Interviewer: A tryptophan sits amid the aromatic residues of this site, with lysines and arginines nearby. The target is a DNA alkylation repair enzyme from Lactobacillaceae, and the binder is a 65-residue minibinder.

Target: MLDFQFIGDPQNAQAMSAYMRNQFPFIGLKSPQRKTQEKPLLQQAKAWDQSQLLDAFAELYAKPEREYQYAALALARKYATRFNFDGIQTLARYVTVKSWWDTVDNLRPIFWIYLQHHYEDMPKVWALFFGQDDFWLRRVAITLQLSAKSETDLHLLTQAIEYDLITDEFFIQKAIGWALRQYARGNAQWVKAFIHAHPELSKLAVREASKHL

Starting binder: MRRFETLEDFEAFLNTPEGKDFFRFIFDFDPDDDDDDDEDLSYDDFIKKNFWDVEDLLDLYNYLQ

Folding the sequences together gives this model.
């Protein structure tokens, strides 16, 4: 059990919760003050192995207030290189827990960091996200390679986008557009051809993908 | 429902106290941000560091309304 508690400002809590469609209670702790209050926890965790990190993550993520999910994410991201595949698989289950764009997009980089050190595990990691019923998991698949530039596996990227080609979900359409926009920075011609070959792409995804074309 | 039809109108909104509050809130939770300060970060700096742009913010803002 962690000896850790945030001290927030109730006057901020309601406005912060409203930005997330009132899905989550907030303590009211904005980023600078939250990061300051997290520092002792992150310093203590420097000595932790994967088991201790995952136990602390689970305890923090289970708390009602959203800032505790952010603290769990900060902890896991800071020490992301300590997770093996079993740890990655455990963290992947949280993509579907208290899910919104803020937590899902903060879990995704941890999976990419793992892959930078375990290139051979791409098929196992891909299977955690591709084609899954929950669209938050599929958003991870679509955006997994956002920072890969020329190292992007275009077969996997194509596979993820084609799976959700006609999905009527804002966060999926944005993910597709985002992934194509980022890849287009290094290979605009491929993205132009991709858009041309997929007329079913949403207007939103095409607009996003086209920003660097 | 409060929606912005143009990027120009949304950019003007971002210069209001309400728009700045929304921008700073969203920025805190961008997963690719490893800069840990600053209430006065411009949206141009945000774009450079975070793979987001102001149109991403517009789309999200309109979606949340």
């Amino acid at each position: 059990m962690l000896d850790f508690q945030f001290i927030g400002d109730p006057q901020n809590a309601q406005a912060m919760s409203a930005y997330m469609r009132n899905q989550f209670p907030f303590i009211g702790l904005k980023s600078p003050q939250r990061k300051t209050q997290e520092k002792p926890l992150l310093q203590q965790a420097k000595a932790w192995d994967q088991s201790q990190l995952l136990d602390a993550f689970a305890e923090l993520y289970a708390k009602p207030e959203r800032e505790y999910q952010y603290a769990a994410l900060a902890l896991a991201r800071k020490y992301a290189t300590r997770f093996n595949f079993d740890g990655i698989q455990t963290l992947a289950r949280y993509v579907t827990v208290k899910s919104w764009w803020d937590t899902v997009d903060n879990l995704r980089p941890i999976f990419w960091i793992y892959l930078q050190h375990h290139y051979e595990d791409m098929p196992k990691v891909w299977a955690l996200f591709f084609g899954q019923d929950d669209f938050w998991l599929r958003r991870v698949a679509i955006t997994l390679q956002l920072s890969a530039k020329s190292e992007t596996d275009l077969h996997l990227l194509t596979q993820a986008i084609e799976y959700d080609l006609i999905t009527d979900e804002f966060f999926i359409q944005k993910a597709i557009g985002w992934a194509l926009r980022q890849y287009a920075r290094g290979n605009a011609q491929w993205v132009k051809a991709f858009i041309h070959a997929h007329p079913e792409l949403s207007k939103l995804a095409v607009r996003e993908a086209s920003k660097h074309l | 429902m409060r929606r912005f039809e143009t990027l120009e109108d949304f950019e003007a909104f971002l210069n209001t106290p309400e728009g700045k509050d929304f921008f700073r809130f969203i920025f805190d939770f961008d997963p690719d941000d490893d800069d840990d300060d600053d209430e006065d970060l411009s949206y141009d700096d945000f774009i450079k560091k975070n793979f987001w742009d102001v149109e991403d913010l517009l789309d999200l803002y309109n979606y949340l309304q």

How do they meet?

Designer: Every structure and verdict here comes from computation, with no experimental measurement behind it. The binder's helix 2 lies against target Y19, M20 and that tryptophan, W101. Helix 4 faces target F170, W178 and the basic K174, R181, R207 and K211. Each variant edits the best design so far and is compared with it.

Interviewer: What does D59E do in helix 4?

Designer: It is far inferior by the score. The aspartate rests on target F170 and forms salt bridges with K174 and R207. Glutamate keeps the charge but yields no reliable pose, so its extra length may fit poorly.

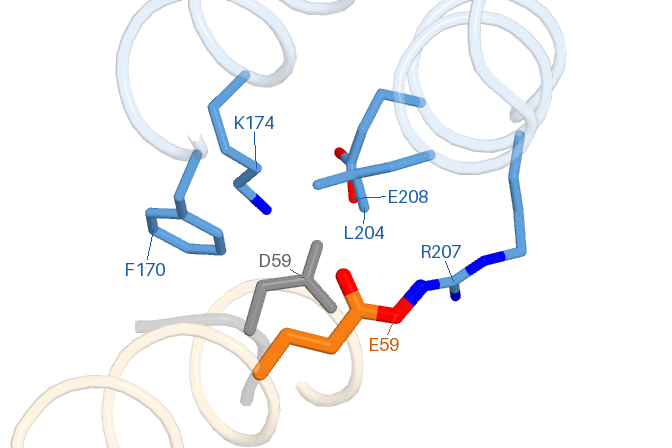
D59E near target F170, K174 and R207, with the old side chain gray, the new one orange and target residues blue. The close-ups each come from a single predicted structure, whose polar contacts are dashed; some don't hold up in repeat predictions, and the text doesn't count them.

Interviewer: And F22N, in helix 2?

Designer: Inferior by the score. Phenylalanine lies against target Y19, with a backbone hydrogen bond too. With asparagine the binder cannot be placed confidently, perhaps because a small amide cannot replace the ring's packing.

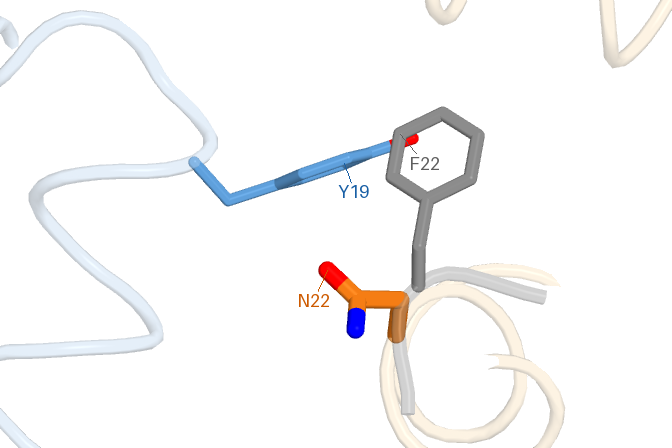
F22N beside target Y19.

Interviewer: What about F29N, in the same helix?

Designer: That is superior by the score and becomes the best design so far. Phenylalanine touches target M20, Y70, W101 and D102. Asparagine gives up M20 and W101, keeps the backbone bond to N106 and adds a hydrogen bond to Y70. This partly polar spot may suit a small amide.

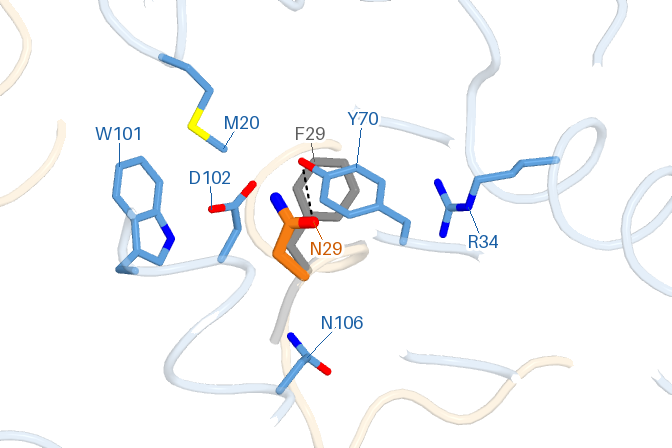
F29N among target M20, Y70, W101, D102 and N106.

Interviewer: How does D59S fare?

Designer: The score is about level, so D59 stays. Serine trades both salt bridges for a hydrogen bond to target K174, while binder L60 picks up F170. Taken with D59E, this suggests that length matters more here than charge.

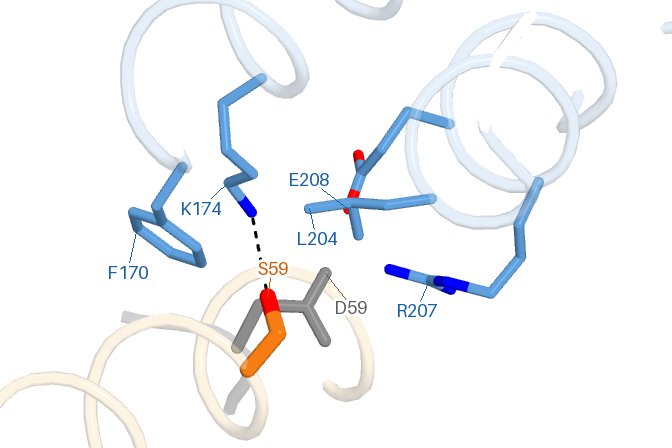
D59S near target F170, K174 and R207.

Interviewer: And N29H/E55W?

Designer: By the score, the pair is inferior. Histidine keeps the hydrogen bond to target Y70 and adds contact with W101. In helix 4, tryptophan still touches target R207 but loses glutamate's salt bridges to R207 and K211. That loss may matter, but neither edit can be blamed alone.

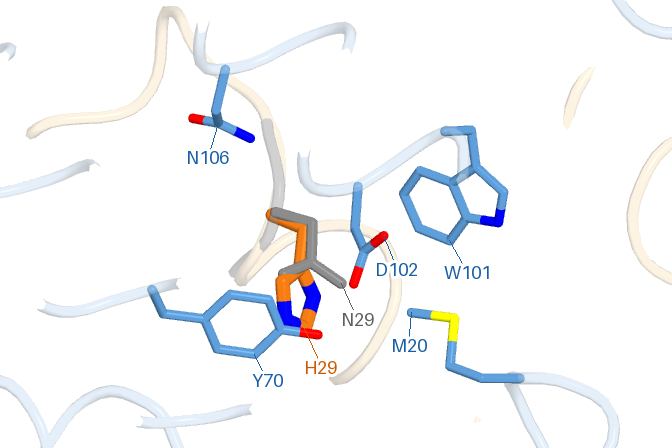
N29H with target Y70, W101, D102 and N106.

Interviewer: What happens with D53E, in helix 4?

Designer: The variant is far inferior by the score. Aspartate sits against target K211 in a salt bridge, whereas glutamate leaves no dependable pose. The contacts do not explain so large an effect from one methylene.

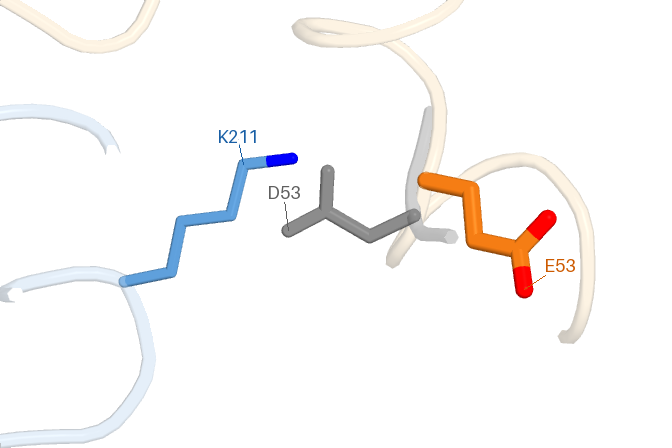
D53E beside target K211.

Interviewer: And F51S, in that helix?

Designer: Superior by the score, so it is carried forward. Phenylalanine lies against target W178 and Q182, with a backbone bond to R181, while serine only grazes R181. Fewer contacts do not explain a gain, though the bulky ring may have hindered the fit.

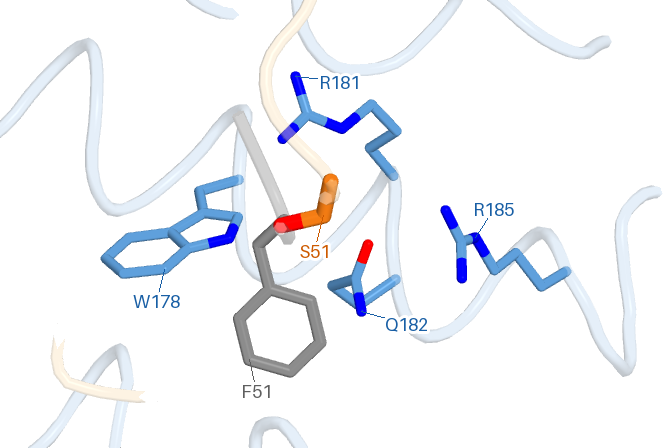
F51S near target W178, R181 and Q182.

Interviewer: What of its neighbour, with W52E?

Designer: The score hardly moves, and W52 stays. By now the tryptophan has no stable target contact, and glutamate only brushes target K211 and H212. Binder N29 loses its bond to Y70 and binder D53 its bridge to K211, without evident cost.

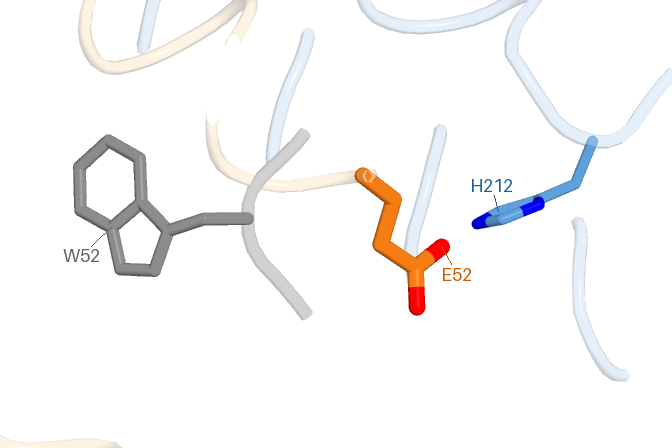
W52E near target H212, with the old binder laid onto the new pose.

Interviewer: How does I26V compare, in helix 2?

Designer: It ties by the score and is not kept. Isoleucine just reaches target W101 and the shorter valine falls away, so that light touch seems to contribute little.

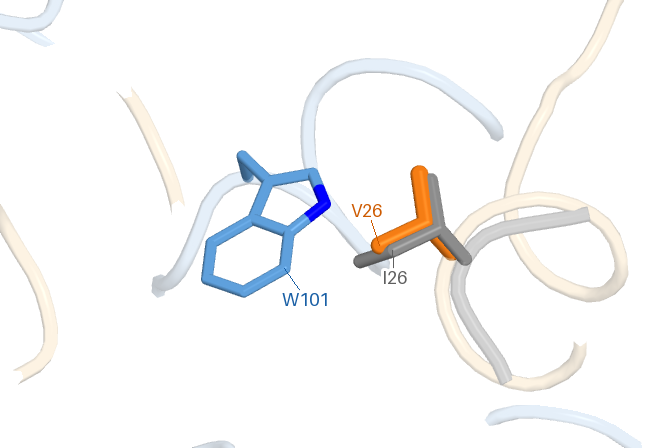
I26V beside target W101.

Interviewer: And L64Y, at the end of helix 4?

Designer: This one is inferior by the score. Leucine skims target Y19, R21 and W100. Tyrosine presses on all three and hydrogen-bonds to W100 and W101, but binder Y63 loses its backbone bond to R21. The larger ring may crowd this corner.

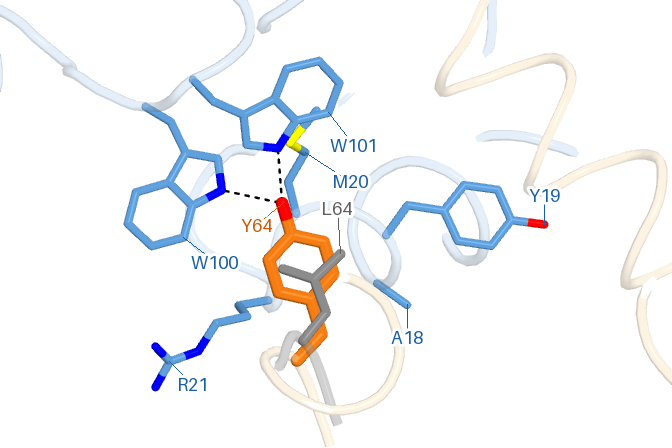
L64Y among target Y19, R21, W100 and W101.

Interviewer: What about L64I?

Designer: Even by the score, so leucine remains. Isoleucine settles against target Y19 and R21. Binder Y63 loses the same backbone bond, so that loss alone is unlikely to explain the tyrosine result.

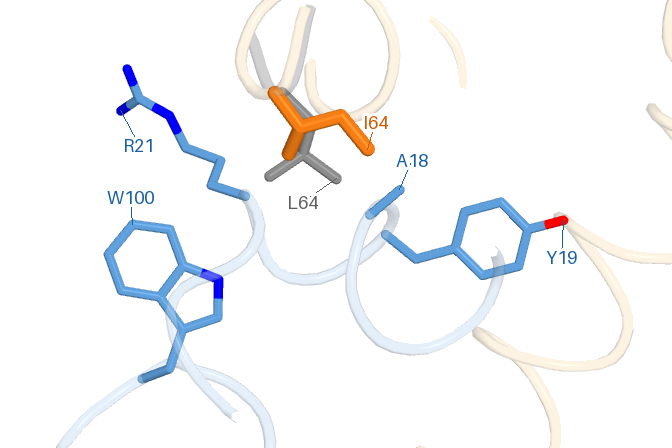
L64I near target Y19, R21 and W100.

Interviewer: And S51A?

Designer: The score is much the same, and S51 stays. Alanine drops serine's faint contact with target R181. The earlier gain therefore probably comes from removing the ring rather than adding a hydroxyl.

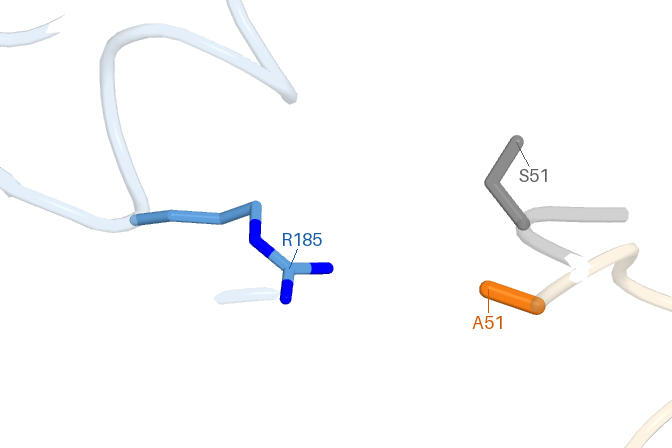
S51A near target R185.

Interviewer: What does E55G do?

Designer: It makes the design inferior by the score. Glutamate lies along target R207 and K211 and pairs with both charges, while glycine scarcely reaches K211. Glycine can also loosen a helix, so lost charge need not be the cause.

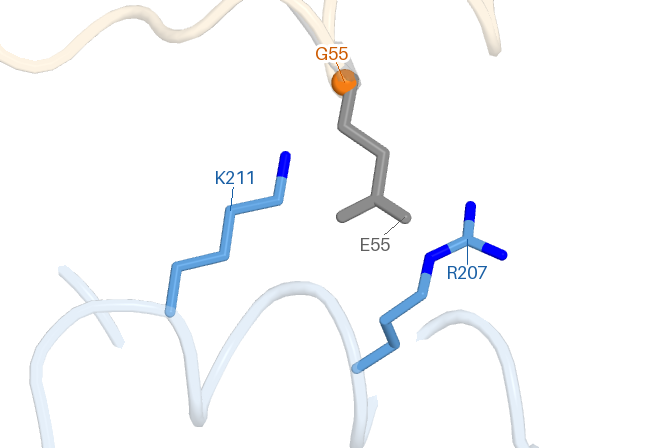
E55G with target R207 and K211.

Interviewer: And D53Y/E55Q?

Designer: Together they are superior by the score, and both are kept. Tyrosine loses aspartate's bridge to target K211 and finds no lasting contact. Glutamine stays against R207 without either salt bridge. The pose shifts: binder P31 meets target W178, binder D35 pairs with R185, and binder W52 reaches K211, while binder N29 loses its bond to Y70. The new seating may explain the gain, but neither edit can take sole credit.

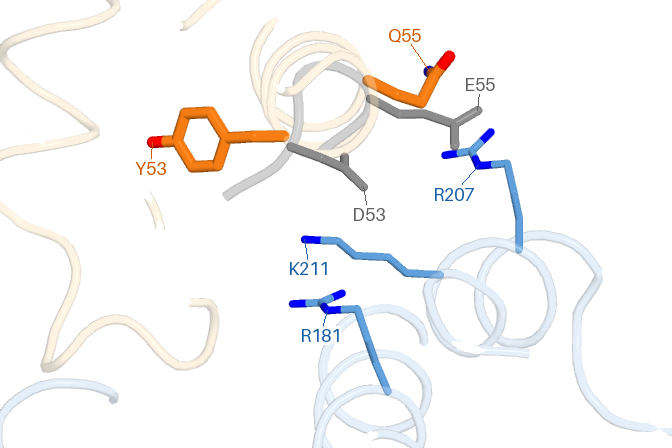
D53Y/E55Q near target R181, R207 and K211.

Interviewer: How about D37G, in the acidic loop?

Designer: No real change in the score, so D37 stays. Neither residue holds a target contact. Binder D35 loses its bridge to target R185, which hints that this pairing is dispensable.

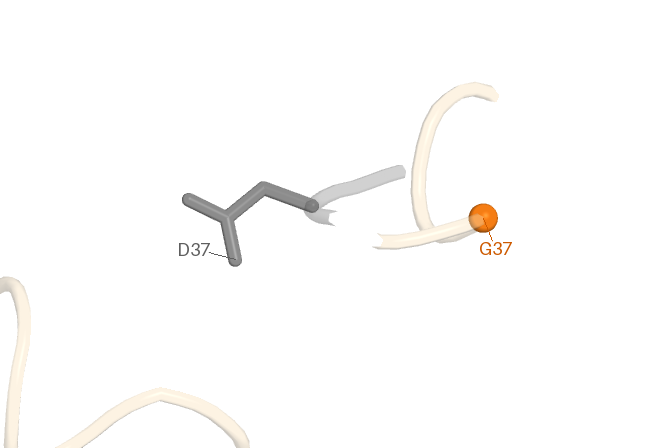
D37G, with the old binder laid onto the new pose and no target residue close enough to draw.

Interviewer: And D40K/L57F?

Designer: The score rates that variant inferior. Neither loop position 40 nor helix 4 position 57 has a steady target contact, before or after. Binder N29 leaves target W101 as binder L64 reaches it, and the D35 bridge to R185 goes. The cause may be indirect, and the edits cannot be separated.

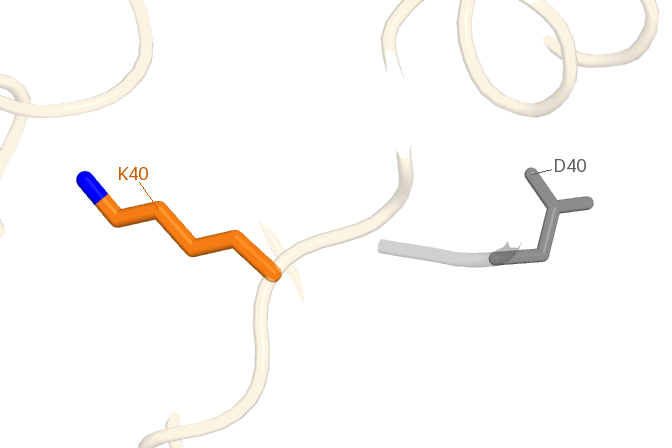
D40K, with the old binder laid onto the new pose and no target residue near enough to show.

Interviewer: What does W52E do in the shifted pose?

Designer: Again the score is level, and W52 remains. Tryptophan now lies against target R181, R207, E208 and K211. Glutamate bridges to R181 and R185 and hydrogen-bonds to K211 and H212, but binder D35 loses R185 and binder P31 loses W178. Gains and losses may cancel.

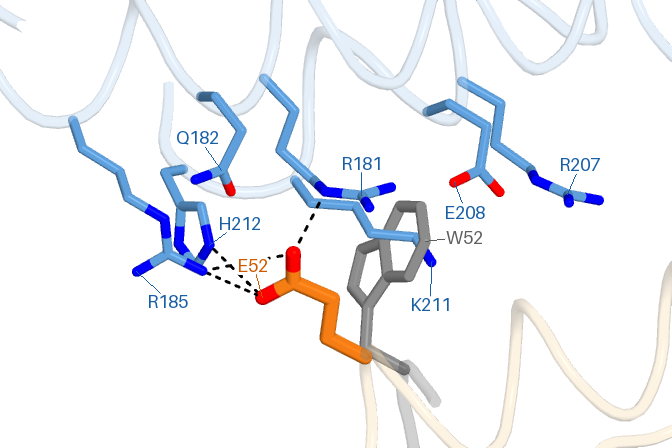
W52E among target R181, R185, K211 and H212.

Interviewer: And D35T, in the loop?

Designer: It is superior by the score and is kept. Aspartate bridges to target R181 and R185, whereas threonine makes no steady contact. Binder D32 now pairs with R181 and lies against W178, and binder P31 gains N106. Removing one acid may let its neighbours sit better.

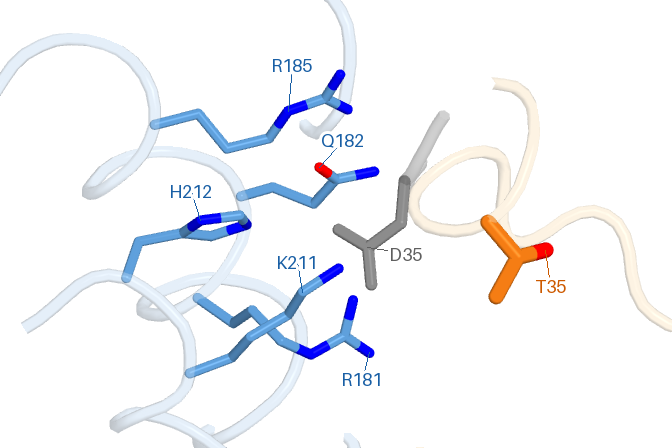
D35T near target R181 and R185.

Interviewer: Which design is best overall?

Designer: The one carrying F29N/D35T/F51S/D53Y/E55Q. It is far superior to the start by the score, with a confidently predicted interface.

Final binder: MRRFETLEDFEAFLNTPEGKDFFRFIFDNDPDDDTDDDEDLSYDDFIKKNSWYVQDLLDLYNYLQ

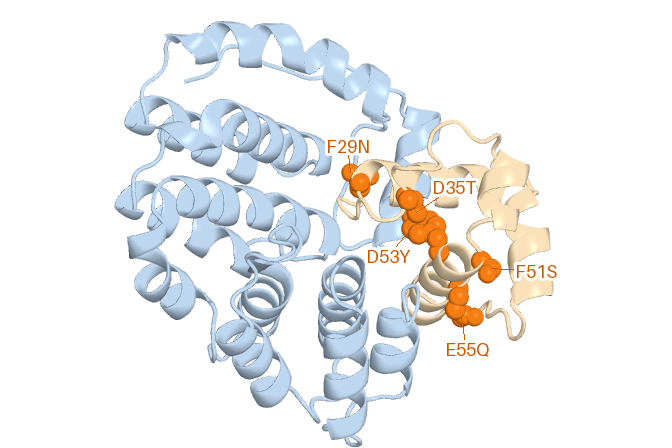
The whole final complex, with the target pale blue, the binder pale orange and side chains that differ from the start as orange spheres.

Interviewer: So what does this target want from a binder?

Designer: The predictions favor aromatic packing in two places: binder F22 and F25 against the target's Y19 patch, and binder Y63 against target R21, W100, F170 and F171. Between them, a small amide at binder 29 suits target Y70, W101 and N106.

The basic face is met by short acids. Binder D32, D33 and D34 engage target R181, R185, Q182 and K211, while binder D56 and D59 pair with K174, and D59 also with R207. Binder 59 tolerates serine. The models also favor a small residue at 51, threonine over aspartate at 35, an aliphatic residue at 64, and tyrosine at 53 combined with glutamine at 55.

They argue against lengthening aspartate to glutamate at 53 or 59, asparagine at 22, glycine at 55 and tyrosine at 64. Avoid adding contacts for their own sake, since several gains in predicted binding come with an edited side chain that touches the target less.